# Editing a nanobody against an Actinomadura DUF5666 protein

How do you grip a surface that is both greasy and charged? The site on this target, a DUF5666 domain-containing protein from Actinomadura, mixes aromatic and aliphatic side chains with arginines and exposed strand backbone. A binder has to cover the hydrophobic parts while leaving the polar groups a partner or access to water.

Target sequence: MKRKDGFHLATWQRGKITAVSATGVTVRSDDGVSWTWTSDGKTRVRKNGEKSSLKGLASGDQVLVAGERSGGTRTARLIRVPKHR

Starting nanobody: QVQLVESGGGLVQPGGSLRLSCAASGFTLSRYVAAWFRQAPGKEREGVSWLSRSGDSPTYVDSVKDRFTISRHNANNTVYLQMNMLKPEDTAIYYCAAGPDIDDDDDDDDGLYWGQGTQVTVSS

The predicted pose of the binder on its target:
Amino acid sequence: MKRKDGFHLATWQRGKITAVSATGVTVRSDDGVSWTWTSDGKTRVRKNGEKSSLKGLASGDQVLVAGERSGGTRTARLIRVPKHR
Amino acid sequence: QVQLVESGGGLVQPGGSLRLSCAASGFTLSRYVAAWFRQAPGKEREGVSWLSRSGDSPTYVDSVKDRFTISRHNANNTVYLQMNMLKPEDTAIYYCAAGPDIDDDDDDDDGLYWGQGTQVTVSS
């Protein structure tokens, strides 16, 4: 374990994916804010409780994103599409 | 009813102090990292301070380090922000938040909660 709390400068967003790219996702929350999150090799993706990747994500997926913000860049560390029901 | 509710905001002189409180109802706050965010007029909401689930690992942005102290009282489902040596640039709406630990990728809990905000104004 490299970090005790995992959340130096932590940022969270819950919303719907509006775009997926090779390097990240854009998420729109219910308040209308759209943030683009950069993904890298450390980004963990879970979909329906199982390990996945950016390729497993699609526009329209409801997600929780947890990550870090430094300057103007938001880097995703965890992207989770919750289990149905 | 699931919610976070902030209190303790107000108008204060530069150099003064305020203590913000954030009470959770309808869910268990100790399952989450607690955080305070703020949003000044015309700016994006920004993180201010974070506290581990146990309450023993606080983190602060540099602009508030040594002036602000985050704490939690898990038995009361409450998180606090003690703000000392307040400056006009601390003027903002302060939001309480509770969300997942980044190292929690095995957990099925996808809770993320935001409060409605409390105004802090630092002005002569």

All structures and effects here came from computation, with no experiment behind them. Numbering runs sequentially along each chain, without an antibody numbering scheme.

In the starting model, the binder's Val33, Ala35, Phe37, Ala97, Pro100 and Leu112 surrounded target Trp12. From CDR2, Trp50 lay against target Leu9 and Ala10, while an aspartate-rich CDR3 ran past target Arg14, Arg44 and Arg80. A script chose the edits, and each step was built on, and compared with, the best design so far.

## Step 1: p.Asp107Trp

The p.Asp107Trp variant's predicted affinity was much higher than that of the starting design. In CDR3, Asp107 had made a backbone hydrogen bond to target Arg80. Tryptophan kept that bond and added packing against target Leu78, while binder Asp108 gained a salt bridge to Arg80 and binder Asp110 a hydrogen bond to the target's Lys83 backbone. The indole probably covered hydrophobic surface that a carboxylate could not use. The edit was carried forward.

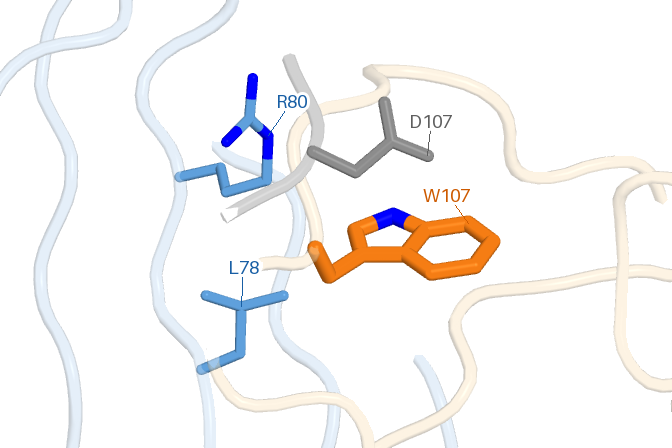
p.Asp107Trp by target Leu78 and Arg80, with the old binder overlaid on the new pose (old side chain gray, new orange, target residues blue). The close-ups each come from a single predicted structure, whose polar contacts are dashed; the text counts only contacts that most of the models share.

## Step 2: p.Asp103Gly, p.Asp109Asn and p.Leu112Ile

For these CDR3 edits, the predicted outcome was a gain of affinity. Gly103 gave up a salt bridge to target Arg3, and Asn109 preserved the backbone hydrogen bond to target Arg80. Ile112, like leucine, packed against target Trp12, Gln13 and Leu64 and bonded through its backbone to Arg14, though it no longer packed there.

Elsewhere, binder Arg45 gained a salt bridge to target Asp31 and binder Ile102 reached target Gly6, while binder Asp108 lost its salt bridges. Evidently some charge pairs were expendable. No edit could be credited alone, and all three were kept.

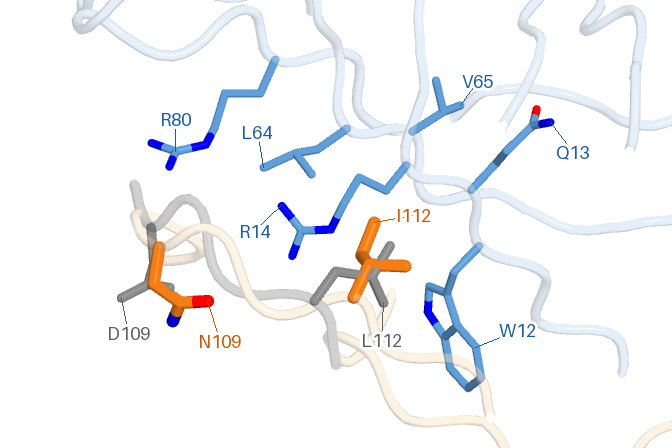
p.Leu112Ile and p.Asp109Asn with target Trp12, Gln13, Arg14, Leu64 and Arg80.

## Step 3: p.Thr59Pro and p.Ile102Thr

This pair gave a worse binder in the prediction. Thr59 in CDR2 had only grazed target Phe7 and His8, and proline packed against Phe7. In CDR3, Thr102 retained isoleucine's packing on target Ala66, Gly67 and Glu68 and added hydrogen bonds to Arg3 and Glu68, but lost Gly6. The new bonds may not have repaid the cost of shedding water, although the proline could also have been responsible. Both edits were dropped.

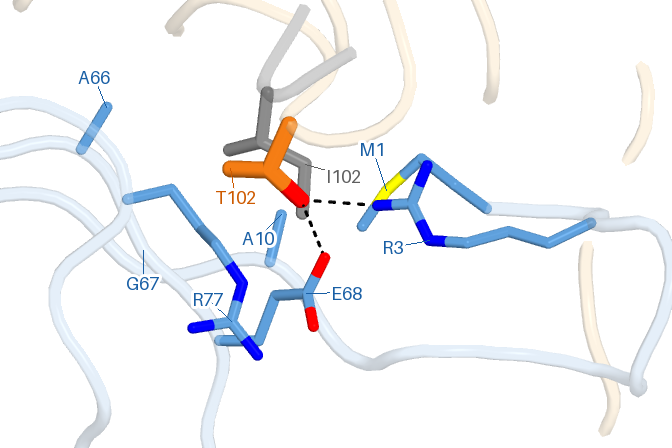
p.Ile102Thr with target Arg3, Ala66, Gly67 and Glu68.

## Step 4: p.Val33Trp

Following p.Val33Trp, the nanobody was expected to bind far less tightly. Val33 in CDR1 had packed against target Trp12, and the variant could not be placed reliably on the target. A second indole probably did not fit where a compact side chain had sufficed. Valine stayed.

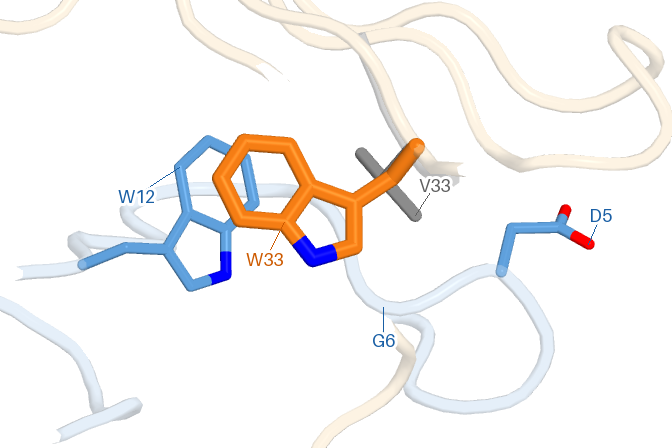
p.Val33Trp overlaid on the earlier pose, near target Asp5, Gly6 and Trp12.

## Step 5: p.Arg53Lys and p.Pro58Ala

With these CDR2 edits, computed affinity was higher than that of the best design so far. Arg53 had brushed target Lys4, whereas lysine made no lasting contact. Pro58 had lacked a steady partner, and alanine just reached target Phe7. Such faint contacts explained little, but binder Ile102 also gained a backbone-to-backbone hydrogen bond with target Gly6, perhaps through a small shift in the loops. Both edits were carried forward.

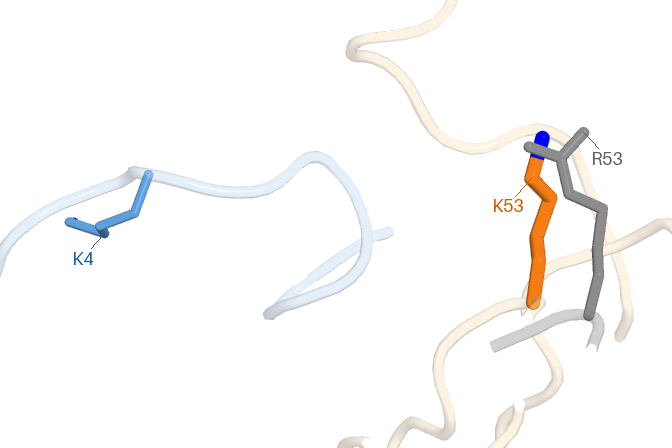
p.Arg53Lys beside target Lys4.

## Step 6: p.Val33Phe and p.Ala58Leu

The predicted outcome for this pair was a large loss of affinity, and neither edit was kept. Val33 had been packing against both target Phe7 and Trp12, with Ala58 at the edge of Phe7. The new binding geometry was uncertain. Crowding by an aromatic ring at position 33 would agree with step 4, though Leu58 may have contributed.

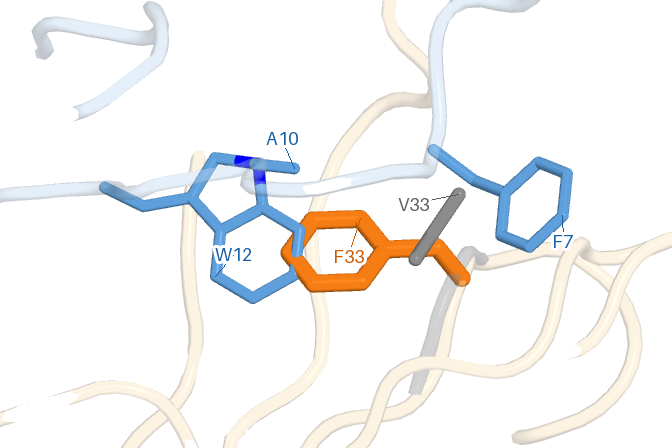
p.Val33Phe overlaid on the earlier pose, with target Phe7, Ala10 and Trp12.

## Step 7: p.Ala35Val, p.Ala58Glu and p.Pro100Arg

These edits made a much worse binder by prediction, without a trustworthy pose. Ala35 in CDR1 and Pro100 in CDR3 had both packed on target Trp12, and Pro100 had also bonded to it through the backbone. Extra bulk or charge plausibly disrupted this pocket, but the glutamate near target Phe7 could not be ruled out. All were discarded.

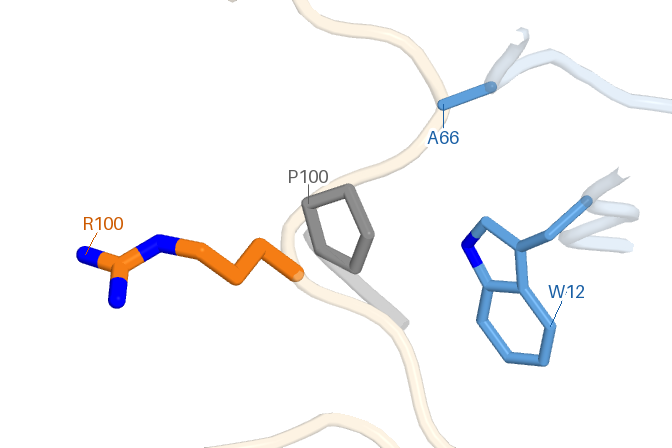
p.Pro100Arg overlaid on the earlier pose, with target Trp12 and Ala66.

## Step 8: p.Gly99Tyr, p.Ile102Pro and p.Ile112Leu

After these CDR3 edits, modelled binding was far weaker, no convincing complex emerged, and the set was dropped. Gly99 had sat at the margin of target Trp12, perhaps with no room for tyrosine. Ile102 had bonded to the target's Gly6 backbone, and proline both restricts a loop and lacks an amide hydrogen to donate. Leu112 was a less likely culprit, having fitted in the starting design.

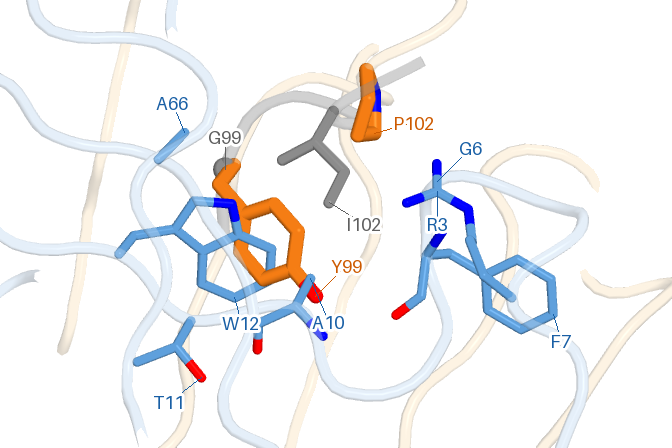
p.Ile102Pro and p.Gly99Tyr overlaid on the earlier pose, with target Gly6, Trp12 and Ala66.

## Step 9: p.Tyr113Ile

The p.Tyr113Ile variant's predicted affinity was much lower, and its position on the target was unresolved. Tyr113, at the end of CDR3, had only skimmed target Arg14, so direct contacts did not account for the loss. The ring may have supported the loop's own shape. Tyrosine was retained.

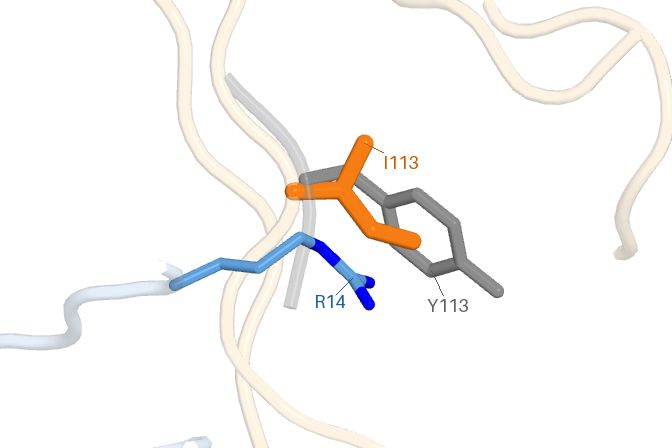
p.Tyr113Ile overlaid on the earlier pose, beside target Arg14.

## Step 10: p.Ser57Lys, p.Ala58Val and p.Gly99Arg

Here the predicted outcome was a steep loss of affinity, with no dependable pose. Ser57 in CDR2 had packed against target Phe7, with Ala58 alongside and Gly99 near target Trp12. Long cationic side chains seemed ill suited to these aromatic neighbours on an already basic target, but the effects could not be separated. None was kept.

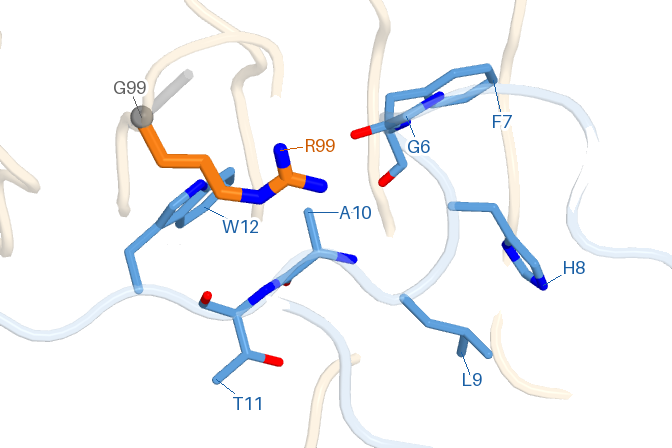
p.Gly99Arg overlaid on the earlier pose, with target Phe7, Ala10 and Trp12.

## Step 11: p.Asp101Glu and p.Ile112Arg

The pair produced a far worse binder in the calculation and was set aside. In CDR3, Asp101 had rested against target Gly6, and Ile112 against target Trp12, Gln13 and Leu64. The new contacts were uncertain. Putting arginine into a hydrophobic spot next to target Arg14 looked costly, though the longer acid might also have mattered.

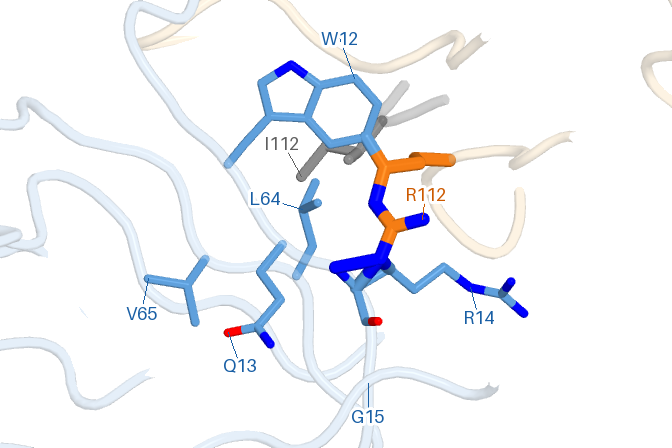
p.Ile112Arg with target Trp12, Gln13, Arg14 and Leu64.

## Step 12: p.Trp50Leu and p.Gly99Ser

Following these edits, the nanobody was predicted to bind much less tightly and found no reliable placement. Trp50 had spanned target Phe7, Leu9 and Ala10 and hydrogen-bonded to the Ala10 backbone. Leucine offers neither that broad face nor a side-chain donor. Even serine might also have been too much at position 99, beside target Trp12. Both edits were rejected.

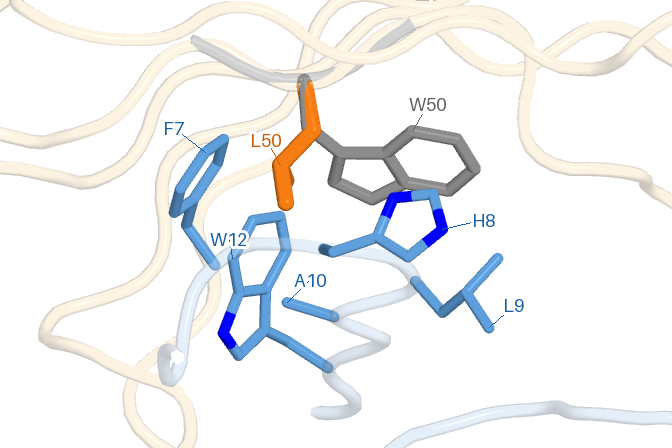
p.Trp50Leu overlaid on the earlier pose, with target Phe7, Leu9 and Ala10.

## Step 13: p.Asp101Ala and p.Ile112Phe

This variant's computed affinity was far below that of the best design so far, which stayed in place. No clear binding mode was found. Phenylalanine is hydrophobic, but its rigid ring may not have fitted isoleucine's space by target Trp12 and Leu64. Removing the carboxylate of Asp101, next to target Gly6, was another possible cause.

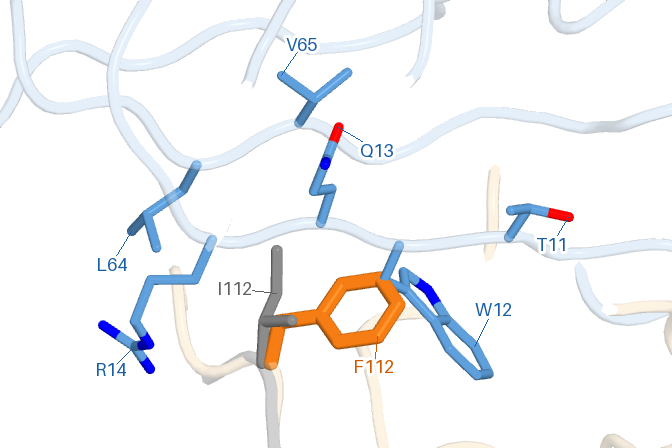
p.Ile112Phe overlaid on the earlier pose, with target Trp12, Gln13 and Leu64.

## Step 14: p.Asp105Asn, p.Asn109Tyr and p.Gly111Val

For this CDR3 set, the prediction was a large loss of affinity, with the pose in doubt. Asp105 had formed a salt bridge with target Arg44, which neutral asparagine cannot do. Asn109 and Gly111 had only light contact with target Arg80 and Arg14, respectively, but bulkier replacements may have distorted the loop. The edits were not kept.

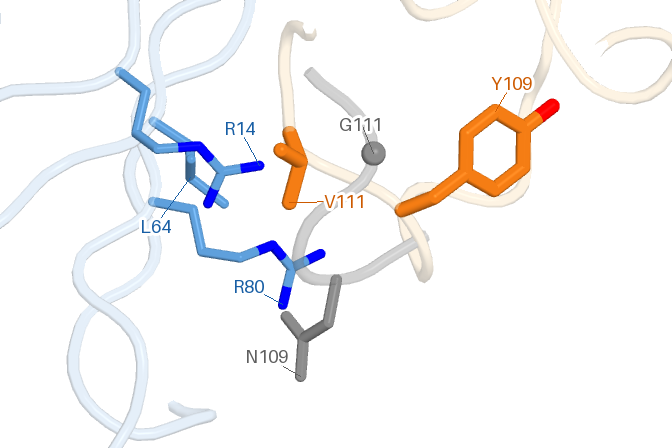
p.Asn109Tyr and p.Gly111Val overlaid on the earlier pose, with target Arg14, Leu64 and Arg80.

## Step 15: p.Ile112Ala

On its own, p.Ile112Ala gave a much worse predicted binder. Alanine still touched target Leu64, but lost the packing on Trp12 and Gln13 and the backbone hydrogen bond to Arg14. Binder Trp107 also came away from target Leu64 and Ala66, although binder Pro100 gained contact with Ala66. This suggested that a side chain of the right size at 112 held a wider stretch of CDR3 in place. Isoleucine stayed.

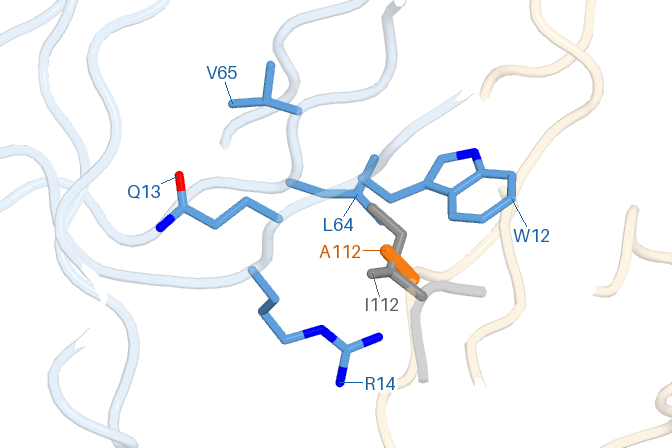
p.Ile112Ala with target Trp12, Gln13, Arg14 and Leu64.

## Step 16: p.Trp50Ile and p.Pro100Ala

With these edits, the nanobody was expected to bind far more weakly, and no credible pose remained. Like leucine earlier, Ile50 could not supply tryptophan's hydrogen bond to target Ala10. Ala100 removed the ring that had packed against target Trp12 and probably stiffened CDR3. Either change could have sufficed, and both were dropped.

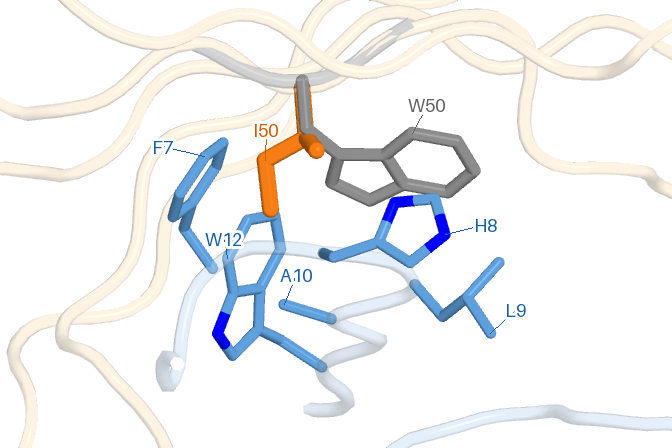
p.Trp50Ile overlaid on the earlier pose, with target Phe7, Leu9 and Ala10.

## Step 17: p.Ser57Ile, p.Ile102Arg and p.Asn109Asp

The variant's predicted affinity was much lower, and it settled into a different pose. Ile102 had lain along target Gly6, Ala66 to Glu68, and Arg77. Arg102 instead packed on target Gln13, Asp31, Val33 and Trp35, forming a salt bridge with Asp31. Binder residue 57 moved from target Phe7 to the fringe of Arg14, and Asp109 had no steady partner. The new salt bridge apparently did not make up for the abandoned interface, and the set was discarded.

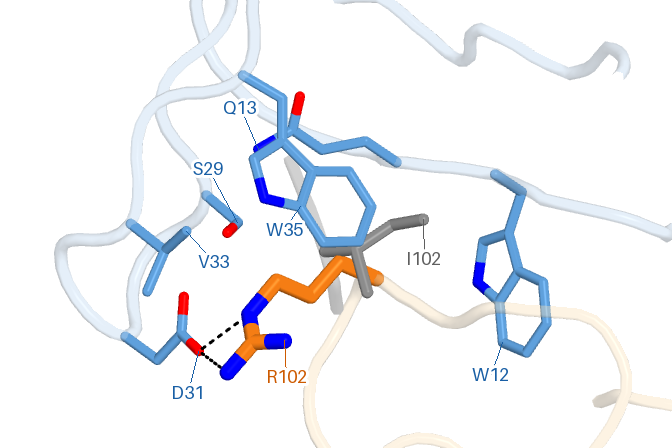
p.Ile102Arg with target Gln13, Asp31, Val33 and Trp35, the old binder overlaid on the new pose.

## Step 18: p.Leu51His

The predicted outcome for p.Leu51His was essentially no change in affinity. Both side chains at this CDR2 position made only glancing contact with target Phe7, which probably explained the tolerance. The edit was not carried forward.

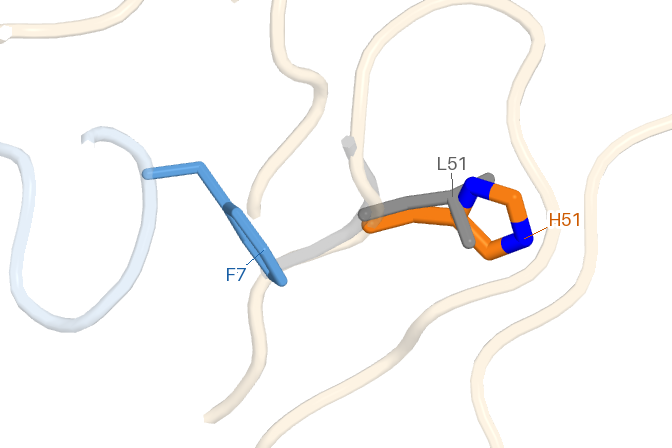
p.Leu51His beside target Phe7.

## Step 19: p.Gly99Met and p.Asp101Leu

This pair yielded a far worse binder in the model, with no well-defined complex, and was dropped. Gly99 and Asp101 had sat by target Trp12 and Gly6, on either side of binder Pro100. Every variant replacing either residue had fared badly, always with other edits present. The loop may have needed glycine's small size or flexibility, aspartate's short polar side chain, or both.

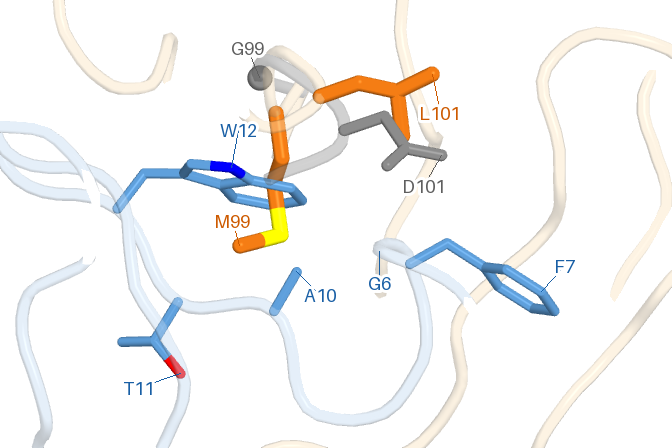
p.Asp101Leu and p.Gly99Met overlaid on the earlier pose, with target Gly6, Phe7 and Trp12.

## What the target wants from a binder

The best design overall came from step 5 and carried p.Arg53Lys, p.Pro58Ala, p.Asp103Gly, p.Asp107Trp, p.Asp109Asn and p.Leu112Ile. It had a confidently modelled interface and was predicted to bind far better than the start.

Final sequence: QVQLVESGGGLVQPGGSLRLSCAASGFTLSRYVAAWFRQAPGKEREGVSWLSKSGDSATYVDSVKDRFTISRHNANNTVYLQMNMLKPEDTAIYYCAAGPDIGDDDWDNDGIYWGQGTQVTVSS

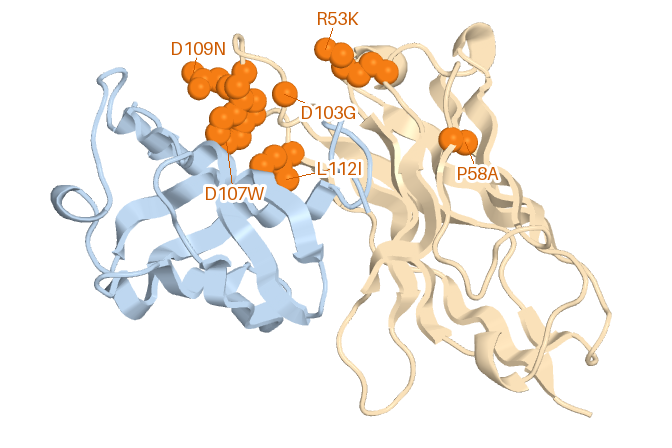
The final complex, with the target pale blue, the binder pale orange and side chains that differ from the start as orange spheres.

The predictions favored a close-fitting pocket around target Trp12, made from the binder's compact Val33, Ala35, Ala97 and Pro100, together with Trp114 and a mid-sized aliphatic residue at 112. Large aromatics suited the flanks: binder Trp107 covered target Leu64, Ala66, Leu78 and Arg80, while binder Trp50 covered Phe7, Leu9 and Ala10. Binder Ile102 supplied packing along target Ala66 to Glu68.

The favored design also made backbone hydrogen bonds from CDR3 to target Gly6, Trp12 and Arg14. Its salt bridges joined binder Glu44 to target Arg69 and Arg74, binder Arg45 to target Asp31, and binder Asp105 to target Arg44, although CDR3 did not need all its original aspartates.

Single edits argued against tryptophan at 33, alanine at 112 and isoleucine at 113. With less certainty, combined edits argued against replacing Trp50 or residues 99 to 102, and against charge or aromatic bulk at 112. Overall, the predictions favored keeping the pocket around Trp12 snug and covering the hydrophobic surface beside it.